Student: The target is holo-[acyl-carrier-protein] synthase from Clostridia: MIYGIGVDTTSVSRIEKSMKSDSFMRRVFGADELCMFEKKNYSAETVAANFAAKEALSKALGCGIMGFSLCEAQALRGENGVPYYKLSGKLEETIKEKKLRCLLSLTHEGGFATAFAVLEEEEN

The starting nanobody, numbered sequentially, is: QVQLQESGGGLVQAGGSLRLSCAASGSISNILLMGWYRQAPGKQREFVAISVFEVLSYAGSVKGRFTISRDNAKNTVYLQMNSLEPEDTAVYYCNVKDNGVRYWGQGTQVTVSA

The two are predicted to dock like this:
């Protein structure tokens, strides 16, 4: 059963400006994400998609249910480039307690990146 | 301003090992990442390995043969290169990102003979 859904669209150009701040990057992205960006030569589109993924997840949880830091919700790429969440800290604990599975889809077009998050109840 | 000093390059036969060092000095604020890139003659500079905090990542061509490590007290990054192949021949550059600024070393030559 679906627990929640969230969508977020992020301006690539706005993220491109923010990426110049190491403080922003440290606060928003986890170390696995930062390594991924370095290997991909810091594509602003990739960074924007990952930022949107965190916002989409927070909307799917309902803001205020979770006091998670954005870096706790890493958006990574698996085989064939399929995006997925890697969770840590308090966010991971909450997702496990609620027995939820987090699903992620990403796209970018026309200077915007969009993320769609689905929280699905795990079967007992 | 941050200065980078690489060392440890040289000539080695295929199958051999080298250890590169890069010490960061000067006005160091808050290092985001330290890493290694290389450039072979006639090719573009390419990613080799990176350290972001405790997370390490490698280019596919060096994974399993090269190991990156850091000594945060000395602001130094190392690259242990094992099972070297002639294709590893390149100038190796240390790279550091500190306080929004990316710094490059002057490079150290690594030459692997058949």
């Amino acid at each position: 059963m679906i627990y929640g859904i969230g969508v977020d669209t992020t301006s690539v150009s706005r993220i491109e400006k923010s990426m110049k701040s190491d403080s922003f990057m440290r606060r928003v992205f986890g170390a696995d994400e930062l390594c991924m960006f370095e290997k991909k030569n810091y594509s602003a589109e990739t960074v924007a998609a990952n930022f949107a993924a965190k916002e989409a997840l927070s909307k799917a949880l309902g803001c205020g249910i979770m006091g998670f830091s954005l870096c706790e919700a890493q958006a990574l790429r698996g085989e064939n480039g399929v995006p997925y969440y890697k969770l840590s800290g308090k966010l991971e604990e909450t997702i496990k307690e609620k027995k939820l599975r987090c699903l992620l889809s990403l796209t970018h077009e026309g200077g915007f990146a969009t993320a769609f998050a689905v929280l699905e109840e795990e079967e007992n | 301003q941050v200065q980078l000093q690489e060392s440890g390059g040289g000539l080695v036969q295929a199958g051999g090992s080298l250890r590169l060092s890069c010490a960061a000095s000067g006005s160091i604020s808050n290092i985001l990442l330290m890493g290694w890139y290389r450039q072979a003659p006639g090719k573009q500079r390419e990613f080799v390995a990176i350290s972001v905090f405790e997370v390490l990542s490698y280019a596919g061509s060096v994974k399993g043969r090269f190991t990156i490590s850091r000594d945060n007290a000395k602001n130094t990054v190392y690259l242990q290169m094992n099972s070297l192949e002639p294709e590893d021949t390149a100038v190796y550059y240390c790279n550091v990102k500190d306080n929004g600024v990316r710094y490059w070393g002057q490079g150290t030559q690594v030459t692997v003979s058949a």

Tutor: Every structure and binding outcome here is a computed prediction, with nothing measured.

Student: The first mutant is R102F, in the binder's CDR3. What happens?

Tutor: R102 forms a salt bridge with the target's E38. With the swap, predicted binding is reduced, and the mutant cannot be placed reliably on the target. A likely reason is that phenylalanine offers no charge to pair with the glutamate.

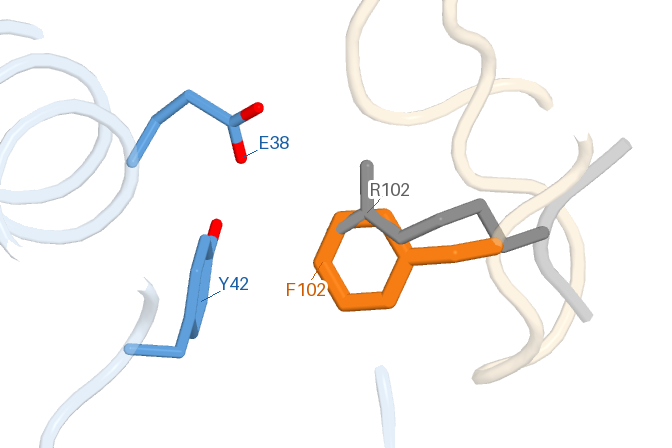
R102F near E38 and Y42, with the old side chain in gray, the new one in orange and target residues in blue. Throughout, dashed lines are the polar contacts of just the one model drawn; some don't hold up in repeat predictions, and the text doesn't count them.

Student: What about R102K?

Tutor: This replaces the same partner of E38, and it scores below the baseline, again with an uncertain binding position. Charge alone seems insufficient; arginine's longer reach and broad hydrogen-bonding tip may matter.

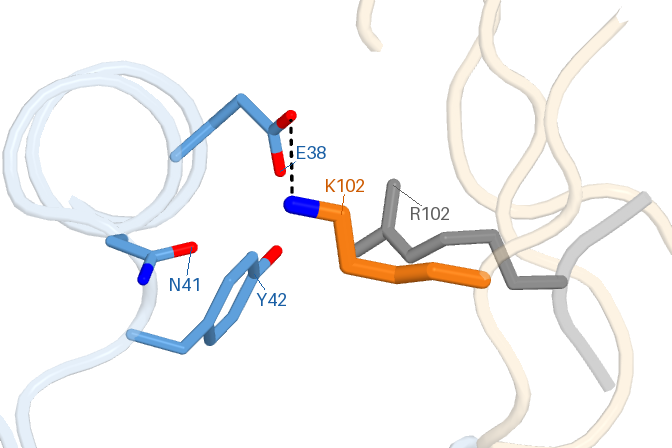
R102K with target residues E38, N41 and Y42.

Student: And K97R, also in CDR3?

Tutor: K97 makes a salt bridge to the target's D22. Predicted affinity rises sharply, making this the baseline. R97 keeps the bridge, hydrogen-bonds to the target's M19 backbone and lies against its Y42. The binder's R102 now meets Y42 too, while its V55 leaves the target's C35. Arginine's flat, charged end probably helps by engaging acid, backbone and ring together.

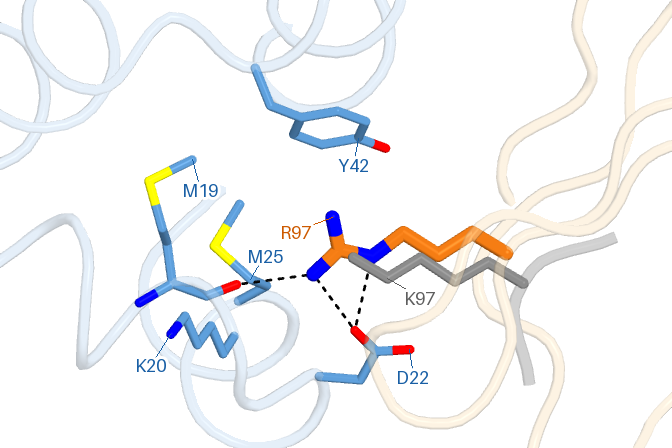
K97R with target residues M19, K20, D22, M25 and Y42.

Student: How does L33I in CDR1 fare?

Tutor: L33 rests against the target's E38. The mutant is far inferior by the score, and no dependable arrangement of the complex emerges. Isoleucine is equally greasy but branches nearer the backbone, which may fit this spot poorly.

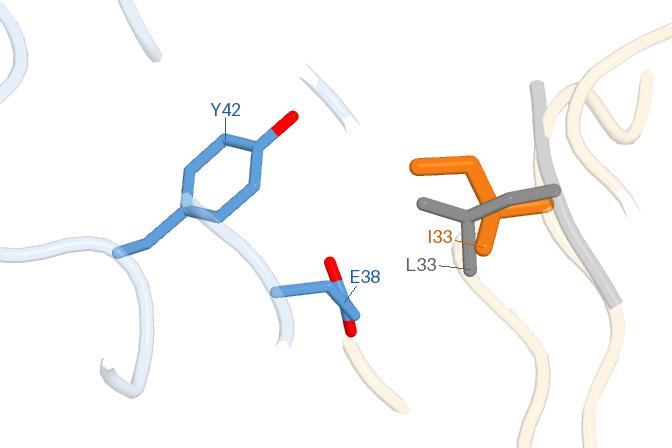
L33I with target residues E38 and Y42.

Student: What does S57F do in CDR2?

Tutor: In the current baseline, S57 hydrogen-bonds to the target's K39. Predicted binding is improved, so F57 carries forward alongside R97. The ring covers A31, D32 and C35 on a target helix, and the binder's F53 gains contact with the target's L34. Burying that helical surface plausibly outweighs the lost hydrogen bond.

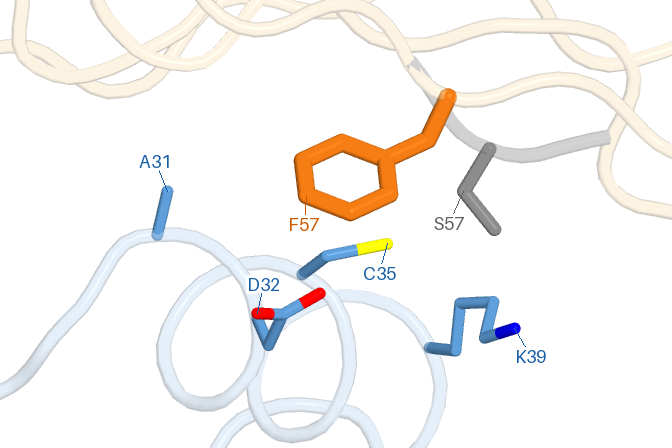
S57F with target residues A31, D32, C35 and K39.

Student: Next is I28T/F57Y.

Tutor: I28, in CDR1, has no lasting contact with the target, while F57 covers A31, D32 and C35. The pair scores far below the baseline. T28 also makes no consistent contact. Y57 keeps the ring's contacts and adds hydrogen bonds to D32 and to the A31 and D32 backbone. Elsewhere, the binder's N95 loses a hydrogen bond to E38, R102 leaves Y42, and the binder's D98 comes near the like-charged D22. Those CDR3 shifts may be the cost, but neither swap can be singled out.

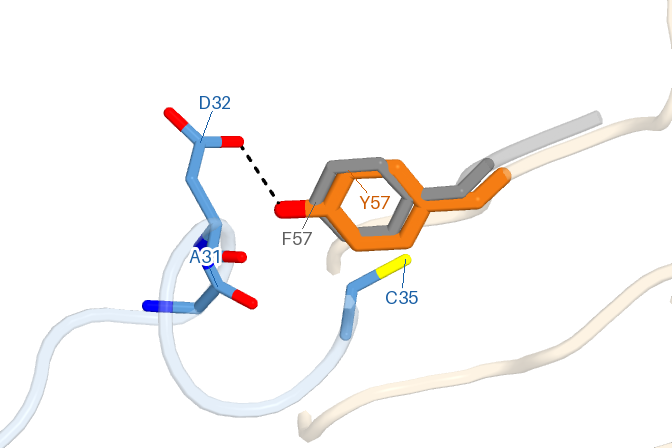
F57Y with target residues A31, D32 and C35.

Student: And F57Y/D98Q?

Tutor: F57 lies on that same helical patch, and D98, in CDR3, only grazes the target's D22. Predicted affinity falls. Y57 makes the same hydrogen bonds as before, and Q98 stays marginal. However, R97 gives up D22 and the M19 backbone for a salt bridge with E38, and the binder's L32 moves from D22 to the target's M25. A looser hold around D22 may explain the decline.

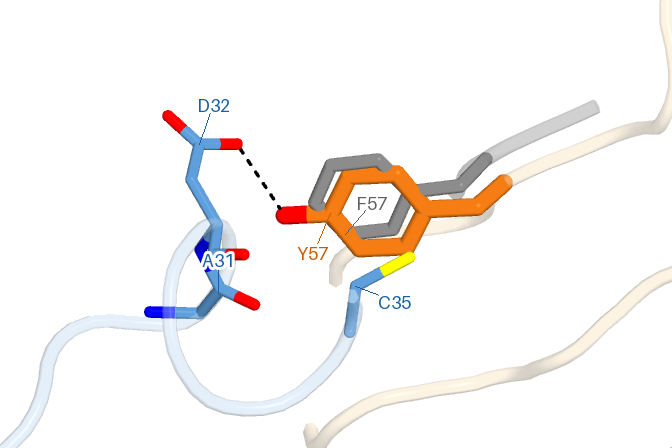
F57Y with target residues A31, D32 and C35.

Student: What about D98Q alone?

Tutor: Starting from that faint contact with D22, one might expect removing a negative charge to help. Yet predicted binding is greatly reduced. Q98 hardly reaches D22 either, but L32 loses D22, R97 loses the M19 backbone, and the binder's V52 loses C35. Its own contacts don't explain this; D98 may help shape the loop.

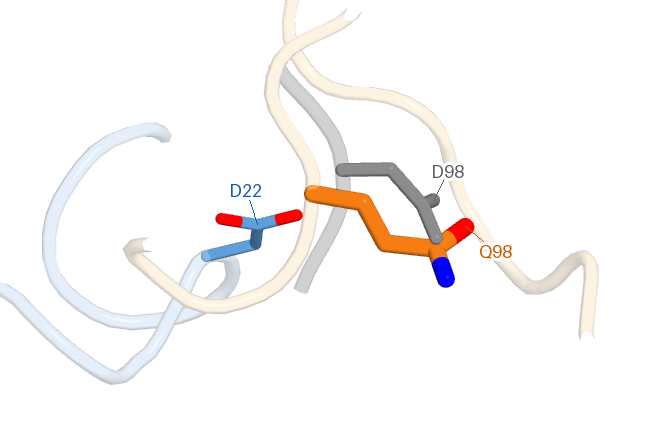
D98Q with target residue D22.

Student: How about V55W/D98Y?

Tutor: V55, in CDR2, touches the target's A31, and D98 skims D22. This mutant is inferior by the score. W55 still meets only A31, and Y98 remains peripheral. L32 gains Y42 and a backbone hydrogen bond to D22, and the binder's E54 bridges to the target's R26. But V52 loses A31 and C35, and framework residue F47 loses K39. The bulky rings seem to rearrange the interface without adding contacts of their own, though their separate effects are unknown.

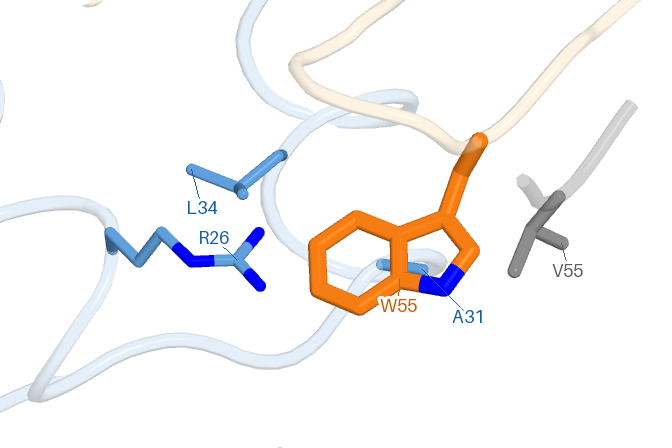
V55W with target residues R26, A31 and L34.

Student: What does L33I do now that F57 is present?

Tutor: L33 still sits against E38. The mutant scores below the baseline, by a smaller margin than last time. I33 keeps the contact, but N95 loses its hydrogen bond to E38. Both results suggest that leucine's shape better suits the cluster around this glutamate.

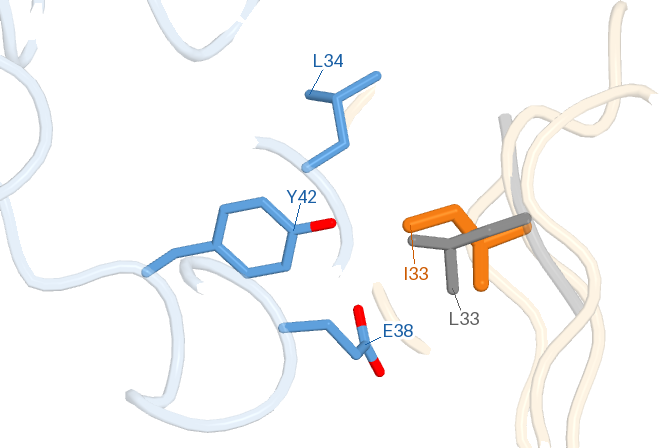
L33I with target residues L34, E38 and Y42.

Student: And R97W?

Tutor: R97 engages the target's D22, Y42 and M19 backbone. Predicted affinity falls steeply, and the binder's placement becomes uncertain. Tryptophan offers a flat surface but cannot form the salt bridge that both lysine and arginine make, which probably matters here.

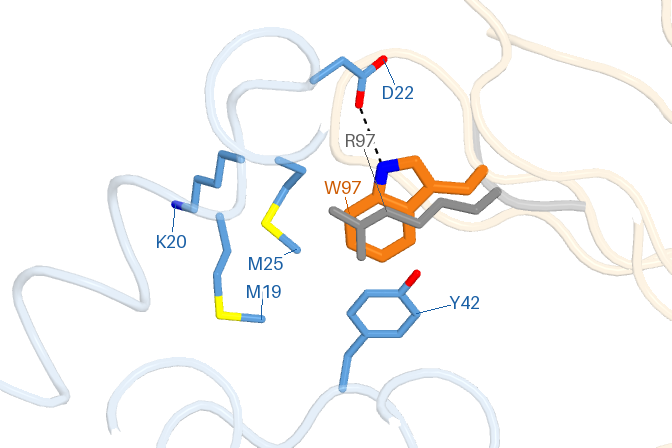
R97W with target residues M19, K20, D22, M25 and Y42.

Student: What happens with R102Q?

Tutor: By now R102 bridges to E38, hydrogen-bonds to the target's N41, and lies against N41 and Y42. The mutant scores far below the baseline, with no trustworthy model of the complex. Glutamine can hydrogen-bond, but it is shorter and neutral, so it presumably cannot span this network.

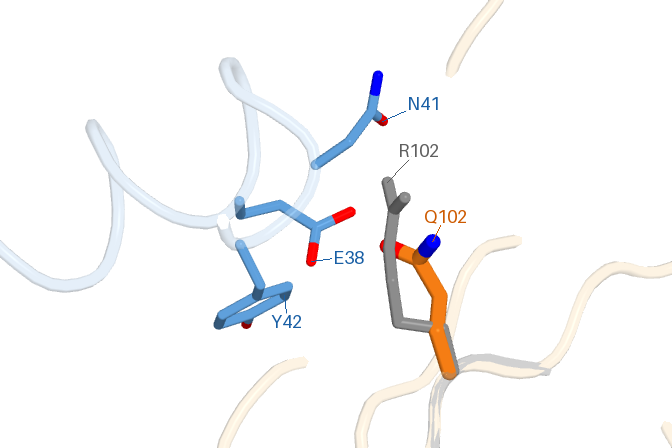
R102Q laid onto the earlier design's pose, with target residues E38, N41 and Y42.

Student: Next comes F57N/N99F.

Tutor: F57 covers A31, D32 and C35, while N99, in CDR3, makes a backbone hydrogen bond to D22. Predicted binding is strongly reduced, and where the mutant sits is unclear. Losing the ring at 57 could uncover the helix, and adding one at 99 could disturb the loop. Either or both may be responsible.

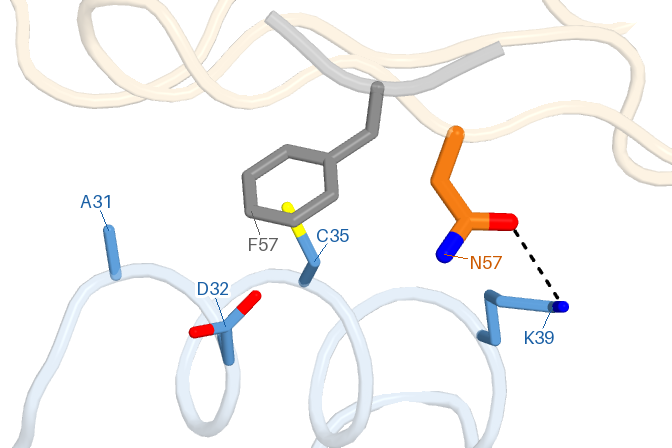
F57N with target residues A31, D32, C35 and K39.

Student: And R102T?

Tutor: This replaces the arginine spanning E38, N41 and Y42. By the score it is far inferior. T102 merely brushes Y42. L32 shifts from D22 to M25, D98 approaches D22, V52 loses C35, and R97 loses the M19 backbone. Every replacement tried at 102 scores lower, suggesting that arginine's charge and shape together steady the wider interface.

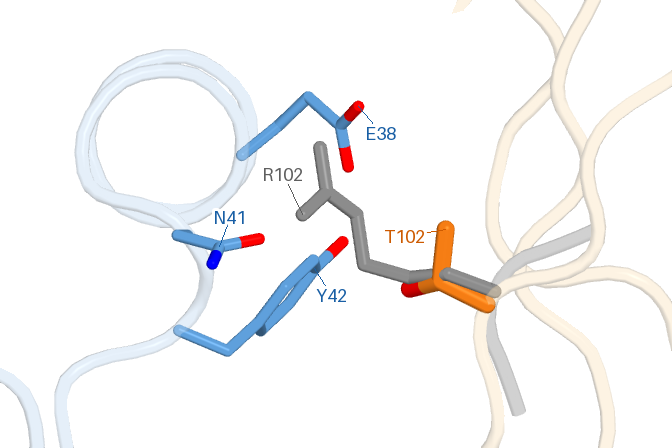
R102T with target residues E38, N41 and Y42.

Student: What about L32S/G100K?

Tutor: L32, in CDR1, nestles against the target's D22 and R26, and G100, in CDR3, hydrogen-bonds to D22 through its backbone. Predicted affinity falls a long way, and no binding position is well supported. Serine gives up nonpolar bulk, while lysine may strain a turn that needs glycine, despite the nearby acid. The two effects cannot be separated.

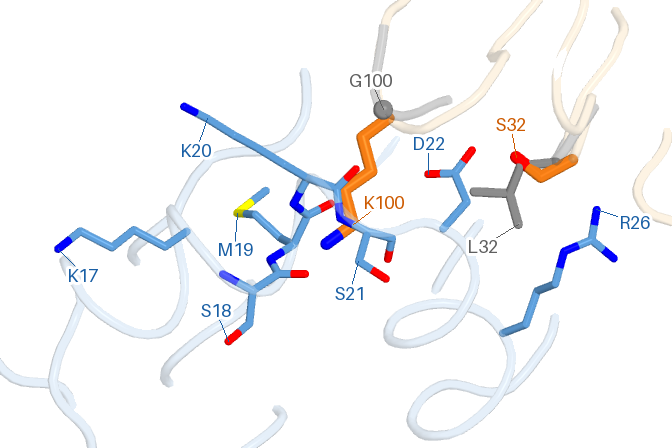
L32S/G100K laid onto the earlier design's pose, with target residues K17 through D22 and R26.

Student: And V55E/F57Y?

Tutor: V55 touches A31, and F57 covers A31, D32 and C35. Predicted binding is improved, and this becomes the baseline. E55 keeps A31, while Y57 retains the ring's contacts and hydrogen-bonds to D32 and its backbone. The binder's N30 now also leans on R26 and F53 reaches A31, though V52 loses C35. The tyrosine hydroxyl may help, here with the CDR3 contacts intact. But its earlier pairings score lower and neither swap appears alone, so the credit belongs to the pair.

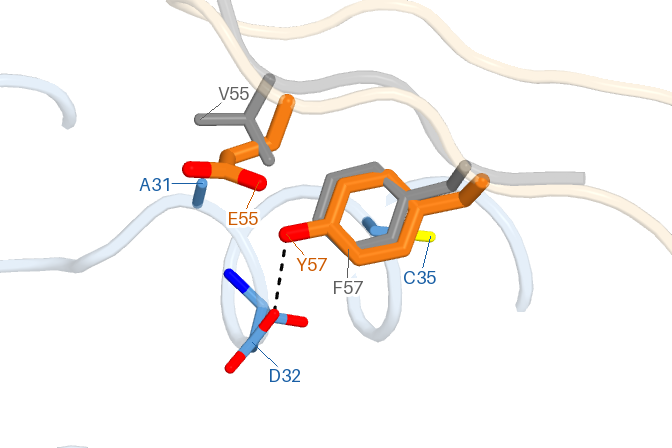
V55E/F57Y with target residues A31, D32 and C35.

Student: Which design is best overall?

Tutor: That last one, which differs from the start by V55E/S57Y/K97R. It scores far above the starting design, and its interface is modelled with confidence.

Its sequence is: QVQLQESGGGLVQAGGSLRLSCAASGSISNILLMGWYRQAPGKQREFVAISVFEELYYAGSVKGRFTISRDNAKNTVYLQMNSLEPEDTAVYYCNVRDNGVRYWGQGTQVTVSA

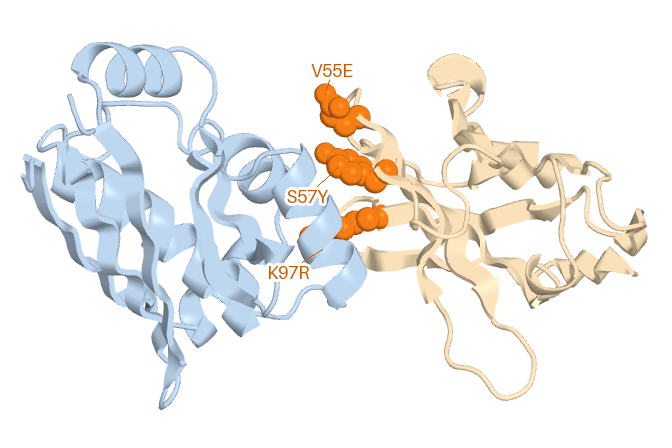
The final complex, with the target in pale blue, the binder in pale orange and the side chains that differ from the start as orange spheres.

Student: So what does this target want from a binder?

Tutor: The predictions favor an arginine for each of the target's acids D22 and E38. Binder R97 pairs with D22 and reaches the M19 backbone, R102 pairs with E38 and reaches N41, and both lie against Y42. Lysine does less well at either position.

Around E38, they favor leucine at binder position 33, with hydrogen bonds from Y37 and N95. Around D22, the best design keeps L32 and the backbone hydrogen bonds of N99 and G100, while N30 and I31 hold the target's R26. Over the target's A31, D32 and C35, they favor an aromatic ring at 57: phenylalanine, or tyrosine together with E55.

They argue against replacing either arginine, putting isoleucine at 33, or changing D98 just because it makes so little contact. The pairs that alter L32 and G100, or F57 and N99, are also best avoided. New contacts tend not to pay when existing ones around D22 or E38 are lost.